Student: A tryptophan sits near an aspartate at one end of this site, on a putative tail protein from Mycolicibacterium sp.

The target is: MMTFKKDPGEKLDYAFDWDDDTQGPYLESGETISASAWVVPSGITEVSASYTDTITKIWLSGGTEGTSYELENTITTSEGRIVVRSFIVVVEER

The starting minibinder is: MEIIAEYDPENLRAYFGLRSDKTGGFLIFSIPVESREMSDEELEELVEEVAENFEEYMKRYDA

Backbone model:
Amino acid sequence: MMTFKKDPGEKLDYAFDWDDDTQGPYLESGETISASAWVVPSGITEVSASYTDTITKIWLSGGTEGTSYELENTITTSEGRIVVRSFIVVVEER
Amino acid sequence: MEIIAEYDPENLRAYFGLRSDKTGGFLIFSIPVESREMSDEELEELVEEVAENFEEYMKRYDA
């Protein structure tokens, strides 16, 4: 699980690549994302979210210095798979 | 160029976070590895390969 630092005043995007030529365990050849949902903890703001056939993205703003937020992304694929990935944002004054 | 890397032997994956120069955010992906044992040198070599292809990864993210 990856962890990233963010200043409270920043608005930044975080994206998952669900399909890379070198792995493919999230998406098989020709498999695409048909739905994406994020669980955003209280205290940090989802500005927007979007997805393509293979990439999910969330824009985050805010957060309280000294607090860690776990962002959870669940996708539904074109084959009906449900897969979950998460990352952590640690908010620090920068 | 900023690349964050982490090896997870339970899932046999090396995880990467690549910072976008355009937005300041991160693209997150992973590469499967064949061995449950990966030395620090092996992980560093993988990071160098990711760094050599940094712009290719960013095209998918910044598109």
């Amino acid at each position: 699980m990856m962890t990233f630092k963010k200043d409270p005043g920043e608005k930044l995007d975080y994206a998952f690549d669900w399909d890379d030529d070198t792995q493919g365990p999230y998406l098989e050849s020709g498999e695409t994302i048909s739905a994406s949902a994020w669980v955003v903890p209280s205290g940090i703001t989802e500005v927007s979210a979007s997805y393509t056939d293979t990439i999910t993205k969330i824009w985050l703003s805010g957060g309280t210095e000294g607090t860690s937020y776990e962002l959870e992304n669940t996708i539904t694929t074109s084959e009906g798979r449900i897969v979950v990935r998460s990352f952590i944002v640690v908010v620090e004054e920068r | 160029m900023e690349i964050i890397a982490e090896y997870d032997p339970e899932n046999l994956r090396a995880y990467f976070g690549l910072r976008s120069d355009k937005t300041g955010g991160f693209l997150i992906f992973s590469i499967p590895v064949e061995s449950r044992e990966m030395s620090d040198e092996e992980l560093e070599e993988l990071v160098e390969e990711v760094a050599e292809n940094f712009e290719e990864y960013m095209k998918r993210y910044d598109a």

How do they meet?

Tutor: All the structures and binding effects here are computed predictions, not measurements. The binder's third strand pairs backbone to backbone with target Asp13, Ala15 and Asp17, while its helix lies alongside. Binder Thr23 rests against that tryptophan and aspartate, Trp59 and Asp13. Each step mutates the binder and is compared with the parent, the best design so far.

Student: Loop residue Thr23 also hydrogen-bonds to target Asp13. Is Thr23 to Val predicted to strengthen or weaken binding?

Tutor: It is predicted to weaken it, so the parent stays. Val23 makes no lasting contact, although new polar contacts appear elsewhere. Valine is shaped like threonine, which suggests that the missing hydroxyl matters.

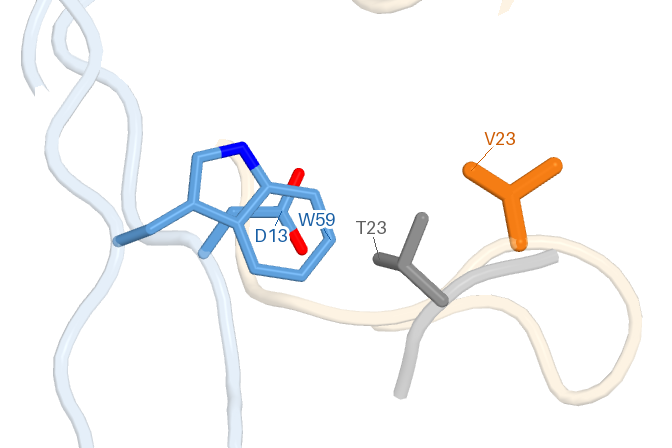
Thr23 to Val near target Asp13 and Trp59, with the old side chain gray, the new one orange and target residues blue. These views use one predicted model apiece and draw its polar contacts as dashes; the text counts only contacts that most of the models share.

Student: Ser30, on the third strand, grazes target Tyr26 and Arg85. Helix residue Tyr61 hydrogen-bonds to target Asp13 and touches Ala15 and Lys57. Do Ser30 to Ala and Tyr61 to Trp favour or disfavour complex formation?

Tutor: Neither; predicted binding is about level, and the parent stays. Ala30 meets target Tyr26, while Trp61 keeps Asp13 and Lys57 but leaves Ala15. Its indole can apparently replace tyrosine as a hydrogen-bond donor.

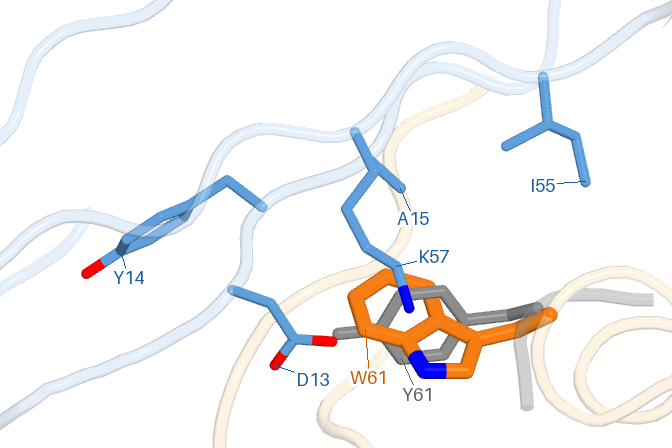
Tyr61 to Trp among target Asp13, Tyr14, Ala15, Ile55 and Lys57.

Student: Ile4, on the first strand, touches target Met2 and Phe4, and Phe26, on the third, lies against target Phe4 and Tyr14. With Ile4 to Leu and Phe26 to Trp, would this be a poorer binder?

Tutor: No, a better one is predicted, and both mutations are kept. Leu4 touches only target Phe4, while Trp26 retains both aromatic neighbours and the strand pairing. The larger ring may cover them better, but neither mutation is tested alone.

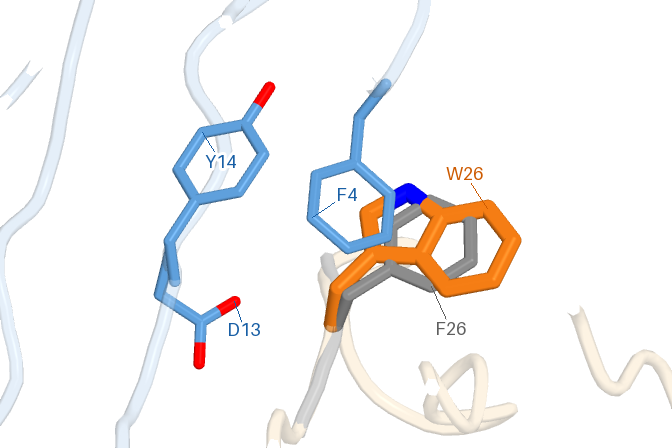
Phe26 to Trp beside target Phe4, Asp13 and Tyr14.

Student: Next come Leu4 to Tyr, Arg13 to Tyr, Ile28 to Leu and Ser30 to His. Leu4 touches target Phe4, Arg13 and Ser30 skim the target loop around Tyr26, and Ile28 nestles among target Met2, Phe4, Ala15, Phe16 and Phe87. What happens to binding?

Tutor: It is expected to deteriorate, so none is kept. Tyr13 has no stable partner, yet Tyr4 adds target Met2, Leu28 keeps its neighbours, and His30 engages target Tyr26 and Arg85. The contacts reveal no clear culprit.

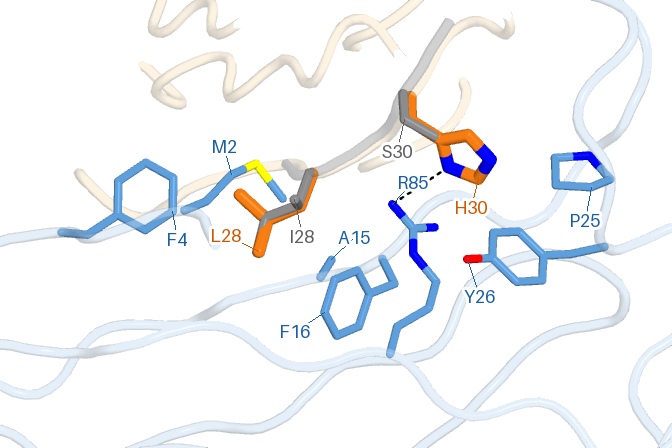
Ile28 to Leu and Ser30 to His, with target residues including Phe4, Phe16, Tyr26 and Arg85.

Student: Second-strand Tyr15 touches target Met2, Ser30 skims that same loop, helix residue Tyr57 hydrogen-bonds to target Gln23, and terminal Ala63 has no partner. Do Tyr15 to Asn, Ser30 to Pro, Tyr57 to Arg and Ala63 to Gln strengthen or weaken predicted binding?

Tutor: They are predicted to strengthen it, and all four enter the parent. Asn15 keeps target Met2, Pro30 settles against target Tyr26, Arg57 brushes target Asp20 and Thr22, and Gln63 stays free. Binder Glu6 and Arg13 gain hydrogen bonds too. Proline against an aromatic ring and positive charge near an acidic loop could both help, but the credit cannot be divided.

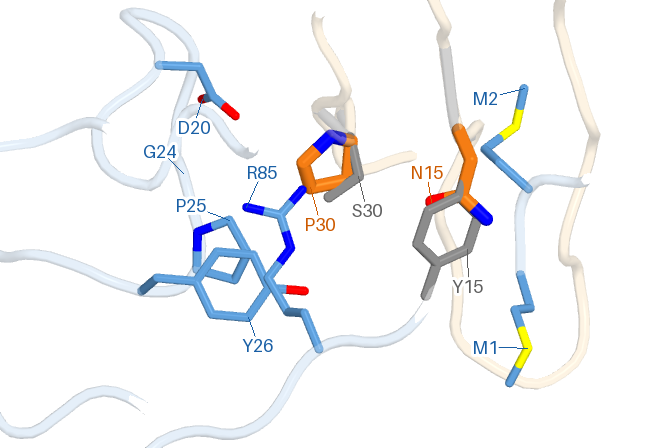
Ser30 to Pro and Tyr15 to Asn, with target residues including Met2, Pro25 and Tyr26.

Student: Trp26 covers target Phe4 and Tyr14, and helix residue Arg60 forms salt bridges with target Asp17 and Asp21. Is the complex favoured or disfavoured by Trp26 to Asp with Arg60 to Tyr?

Tutor: Strongly disfavoured in the prediction, so both are dropped. The binder cannot be placed reliably, leaving no contacts to read. Putting a carboxylate on an aromatic patch and removing salt bridges are both plausible causes.

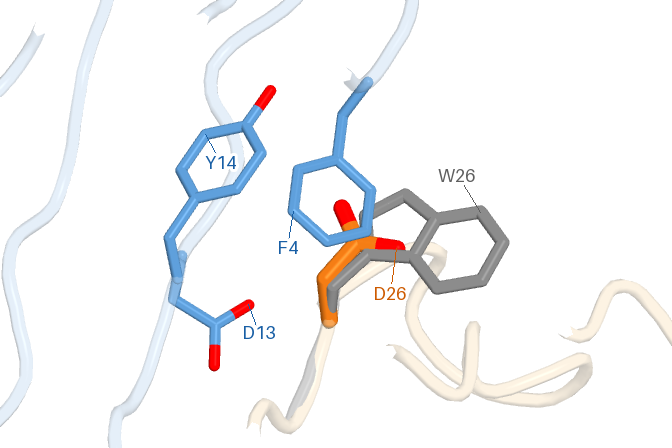
Trp26 to Asp with target Phe4, Asp13 and Tyr14.

Student: Gly25, on the third strand, lightly contacts target Leu12 and Asp13, while Tyr61 still bonds to that aspartate. Suppose Gly25 to Phe and Tyr61 to Phe were present. Would the binder be poorer?

Tutor: Yes, far poorer by prediction, and the parent stands. Phe25 takes over target Asp13, Ala15 and Lys57, Phe61 meets target Ile55 instead, and binder Thr23 loses its contacts. The added ring probably crowds this corner, and Asp13 loses two hydroxyl partners.

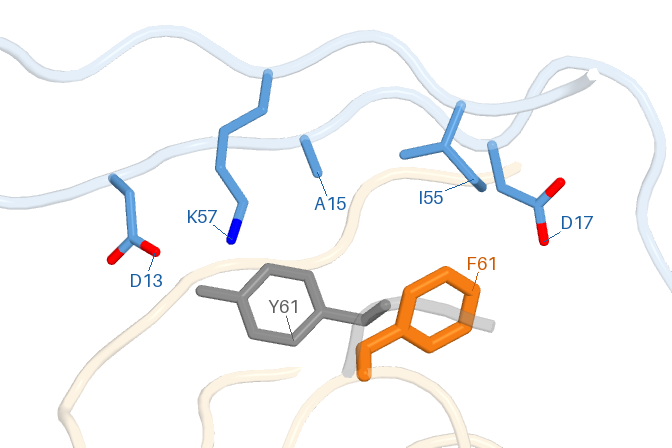
Tyr61 to Phe among target Asp13, Ala15, Asp17, Ile55 and Lys57.

Student: Glu56, on the helix, has no regular target contact. What happens with Glu56 to Arg?

Tutor: Predicted binding stays about level, so it is not adopted. Arg56 only just reaches target Asp21, and binder Arg60 loses a hydrogen bond to the backbone of target Asp19. There seems to be little net gain.

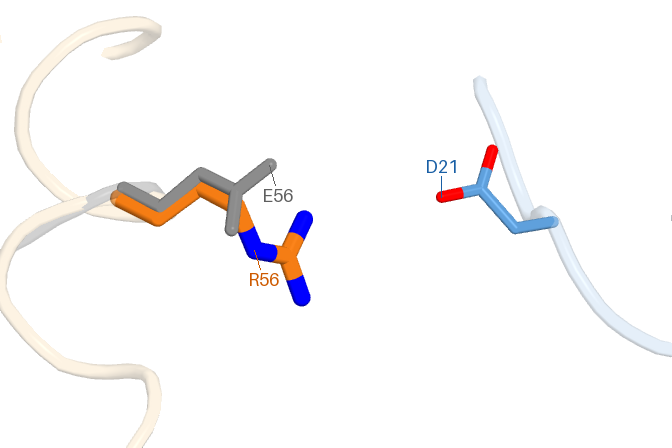
Glu56 to Arg near target Asp21.

Student: Leu46, also on the helix, lies away from the target. Is Leu46 to Phe predicted to strengthen or weaken binding?

Tutor: It is predicted to strengthen it, and joins the parent. Phe46 has no target contact either, but Arg57 now bridges to target Asp17 in place of Arg60, and Tyr61 adds target Ile55 and a hydrogen bond to Lys57. The bigger side chain may adjust how the helix sits.

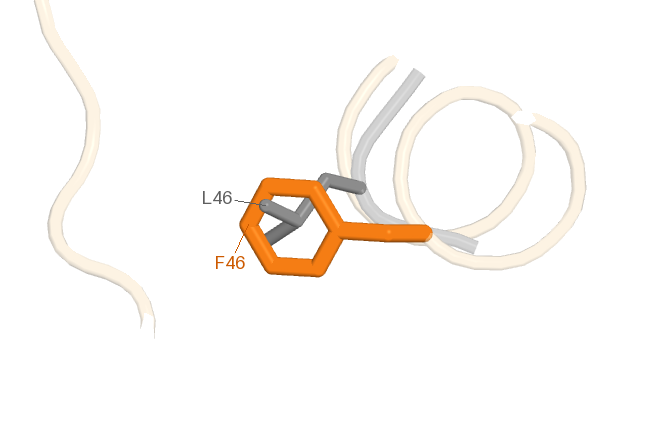
Leu46 to Phe, with no target residue close enough to draw.

Student: Phe29, on the third strand, brushes target Asp17 and Arg85. Does Phe29 to Leu favour or disfavour the complex?

Tutor: The modelled complex is disfavoured, so Phe29 stays. Leu29 rests on target Asp17, but the backbone of binder Ile28 loses a hydrogen bond to target Arg85. The ring may help position the strand.

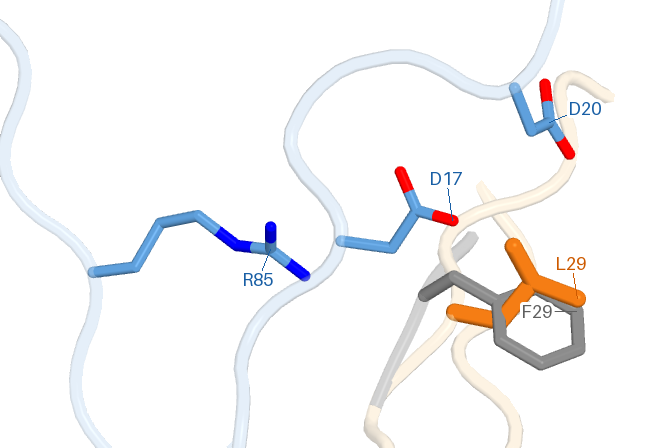
Phe29 to Leu near target Asp17, Asp20 and Arg85.

Student: Thr23 still holds target Asp13 and Trp59. What happens when the binder carries Thr23 to Leu?

Tutor: Computed binding deteriorates sharply, and threonine remains. Like valine, leucine fails to hold either partner, and several helix contacts also disappear. Both results suggest that hydrocarbon alone cannot replace the hydroxyl.

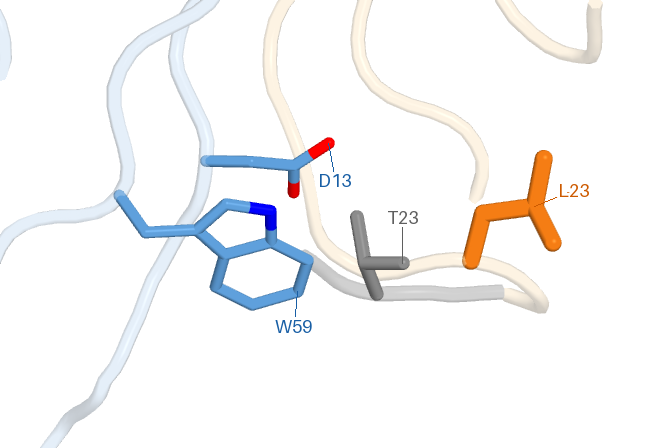
Thr23 to Leu beside target Asp13 and Trp59.

Student: Its neighbour Gly24 grazes target Leu12. Would Gly24 to Ala make a poorer binder?

Tutor: Yes, a much poorer one is predicted, so glycine stays. Ala24 merely skims target Lys11, Leu12 and Asp13, while binder Thr23 lets go of its partners. Even a methyl may disturb the backbone shape that positions the threonine.

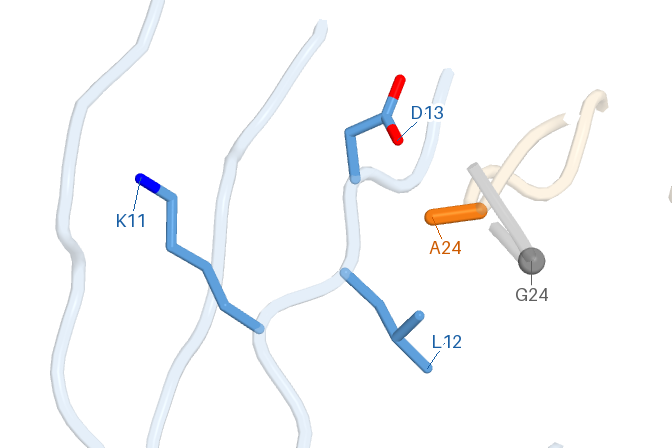
Gly24 to Ala near target Lys11, Leu12 and Asp13.

Student: Arg57 has a salt bridge with target Asp17. Is Arg57 to Gln expected to strengthen or weaken binding?

Tutor: It is expected to weaken it greatly, and is dropped. Gln57 still hydrogen-bonds to that aspartate, but a neutral amide probably cannot match the charge pair. Hydrogen bonds to target Tyr26 and Arg85 vanish elsewhere too.

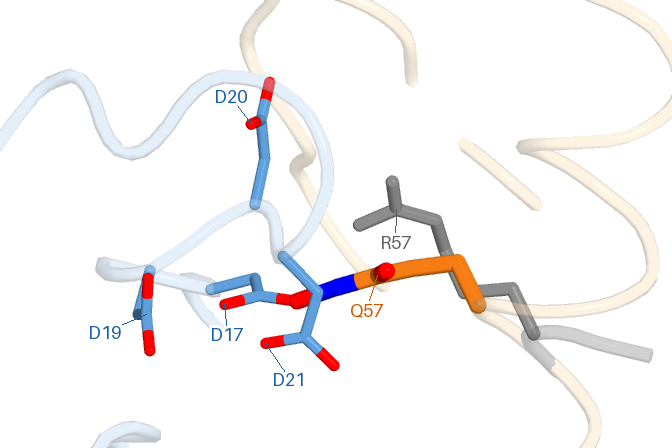
Arg57 to Gln near target Asp17, Asp19, Asp20 and Asp21.

Student: Glu56 still lacks a target partner. Now that the parent has Phe46, is the complex favoured or disfavoured by Glu56 to Arg?

Tutor: Favoured, the prediction says, and the mutation is kept. Arg56 forms a salt bridge with target Asp21, and Arg60 bridges to target Asp17 and Asp21. Only Phe46 distinguishes this from the earlier attempt, so it may set the helix where the extra charge is useful.

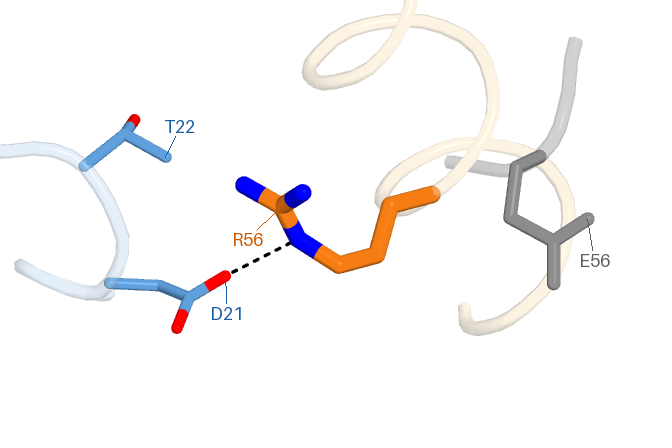
Glu56 to Arg beside target Asp21 and Thr22.

Student: In the binder's sheet, Phe16 grazes target Met2, and Leu27 touches target Ala15 and Asp17. On the helix, Asn53 is free and Arg60 has those two bridges. What happens with Phe16 to Tyr, Leu27 to Val, Asn53 to Ser and Arg60 to Leu?

Tutor: Predicted binding falls steeply, so the parent stays. Leu60 loses both bridges, Val27 keeps only target Ala15, and Tyr16 and Ser53 make marginal contacts. The lost charge is a likely contributor, though it is not isolated.

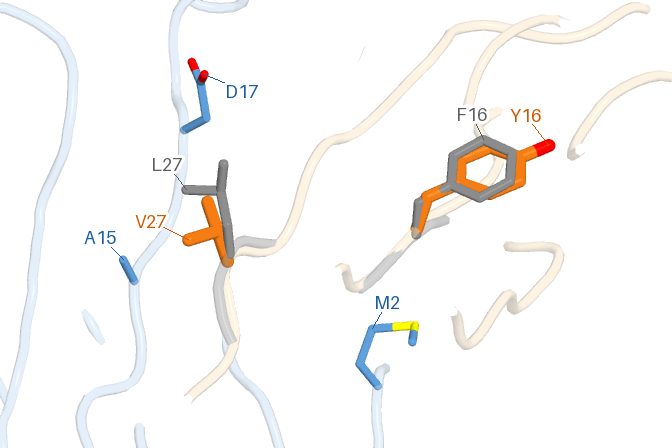
Leu27 to Val and Phe16 to Tyr, with target Met2, Ala15 and Asp17.

Student: Gly24 still just reaches target Leu12. Is Gly24 to Glu predicted to strengthen or weaken binding?

Tutor: It is predicted to weaken it severely, and is discarded. Glu24 gains no partner, the binder shifts, and Thr23 again loses target Asp13 and Trp59. Since alanine also dislodges the threonine, having any side chain probably matters more than its charge.

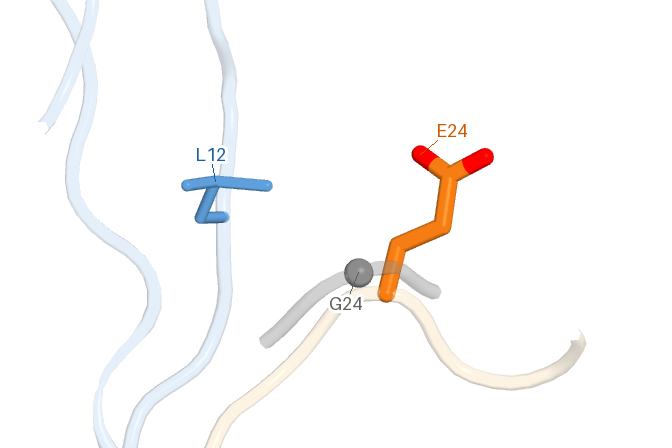
Gly24 to Glu beside target Leu12.

Student: Which design is best overall?

Tutor: The one carrying Ile4 to Leu, Tyr15 to Asn, Phe26 to Trp, Ser30 to Pro, Leu46 to Phe, Glu56 to Arg, Tyr57 to Arg and Ala63 to Gln. It is predicted to bind far better than the start, with a confidently modelled interface.

Its sequence is: MEILAEYDPENLRANFGLRSDKTGGWLIFPIPVESREMSDEELEEFVEEVAENFERRMKRYDQ

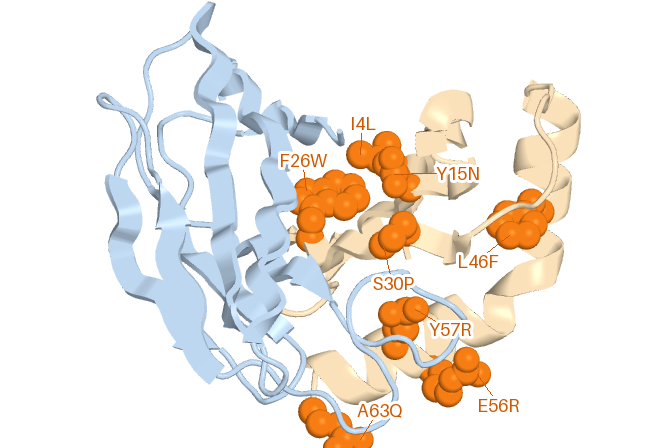
The final complex, with the target pale blue, the binder pale orange and side chains that differ from the start as orange spheres.

Student: What does this target want from a binder?

Tutor: The predictions favour a strand paired with target Asp13 through Asp17 and carrying nonpolar side chains: Trp26 over target Phe4 and Tyr14, Ile28 among the target's phenylalanines, and Pro30 against target Tyr26. They favour hydrogen-bond donors for target Asp13 at binder positions 23 and 61, and arginines at 56, 57 and 60 facing target Asp17 and Asp21. Binder Phe29 and Phe46 seem to help indirectly.

They argue against a purely nonpolar residue at binder position 23, a side chain at 24, and neutralising Arg57. Bulk at 25, an acid at 26 and losing Arg60 also look risky, although each appears only alongside other mutations.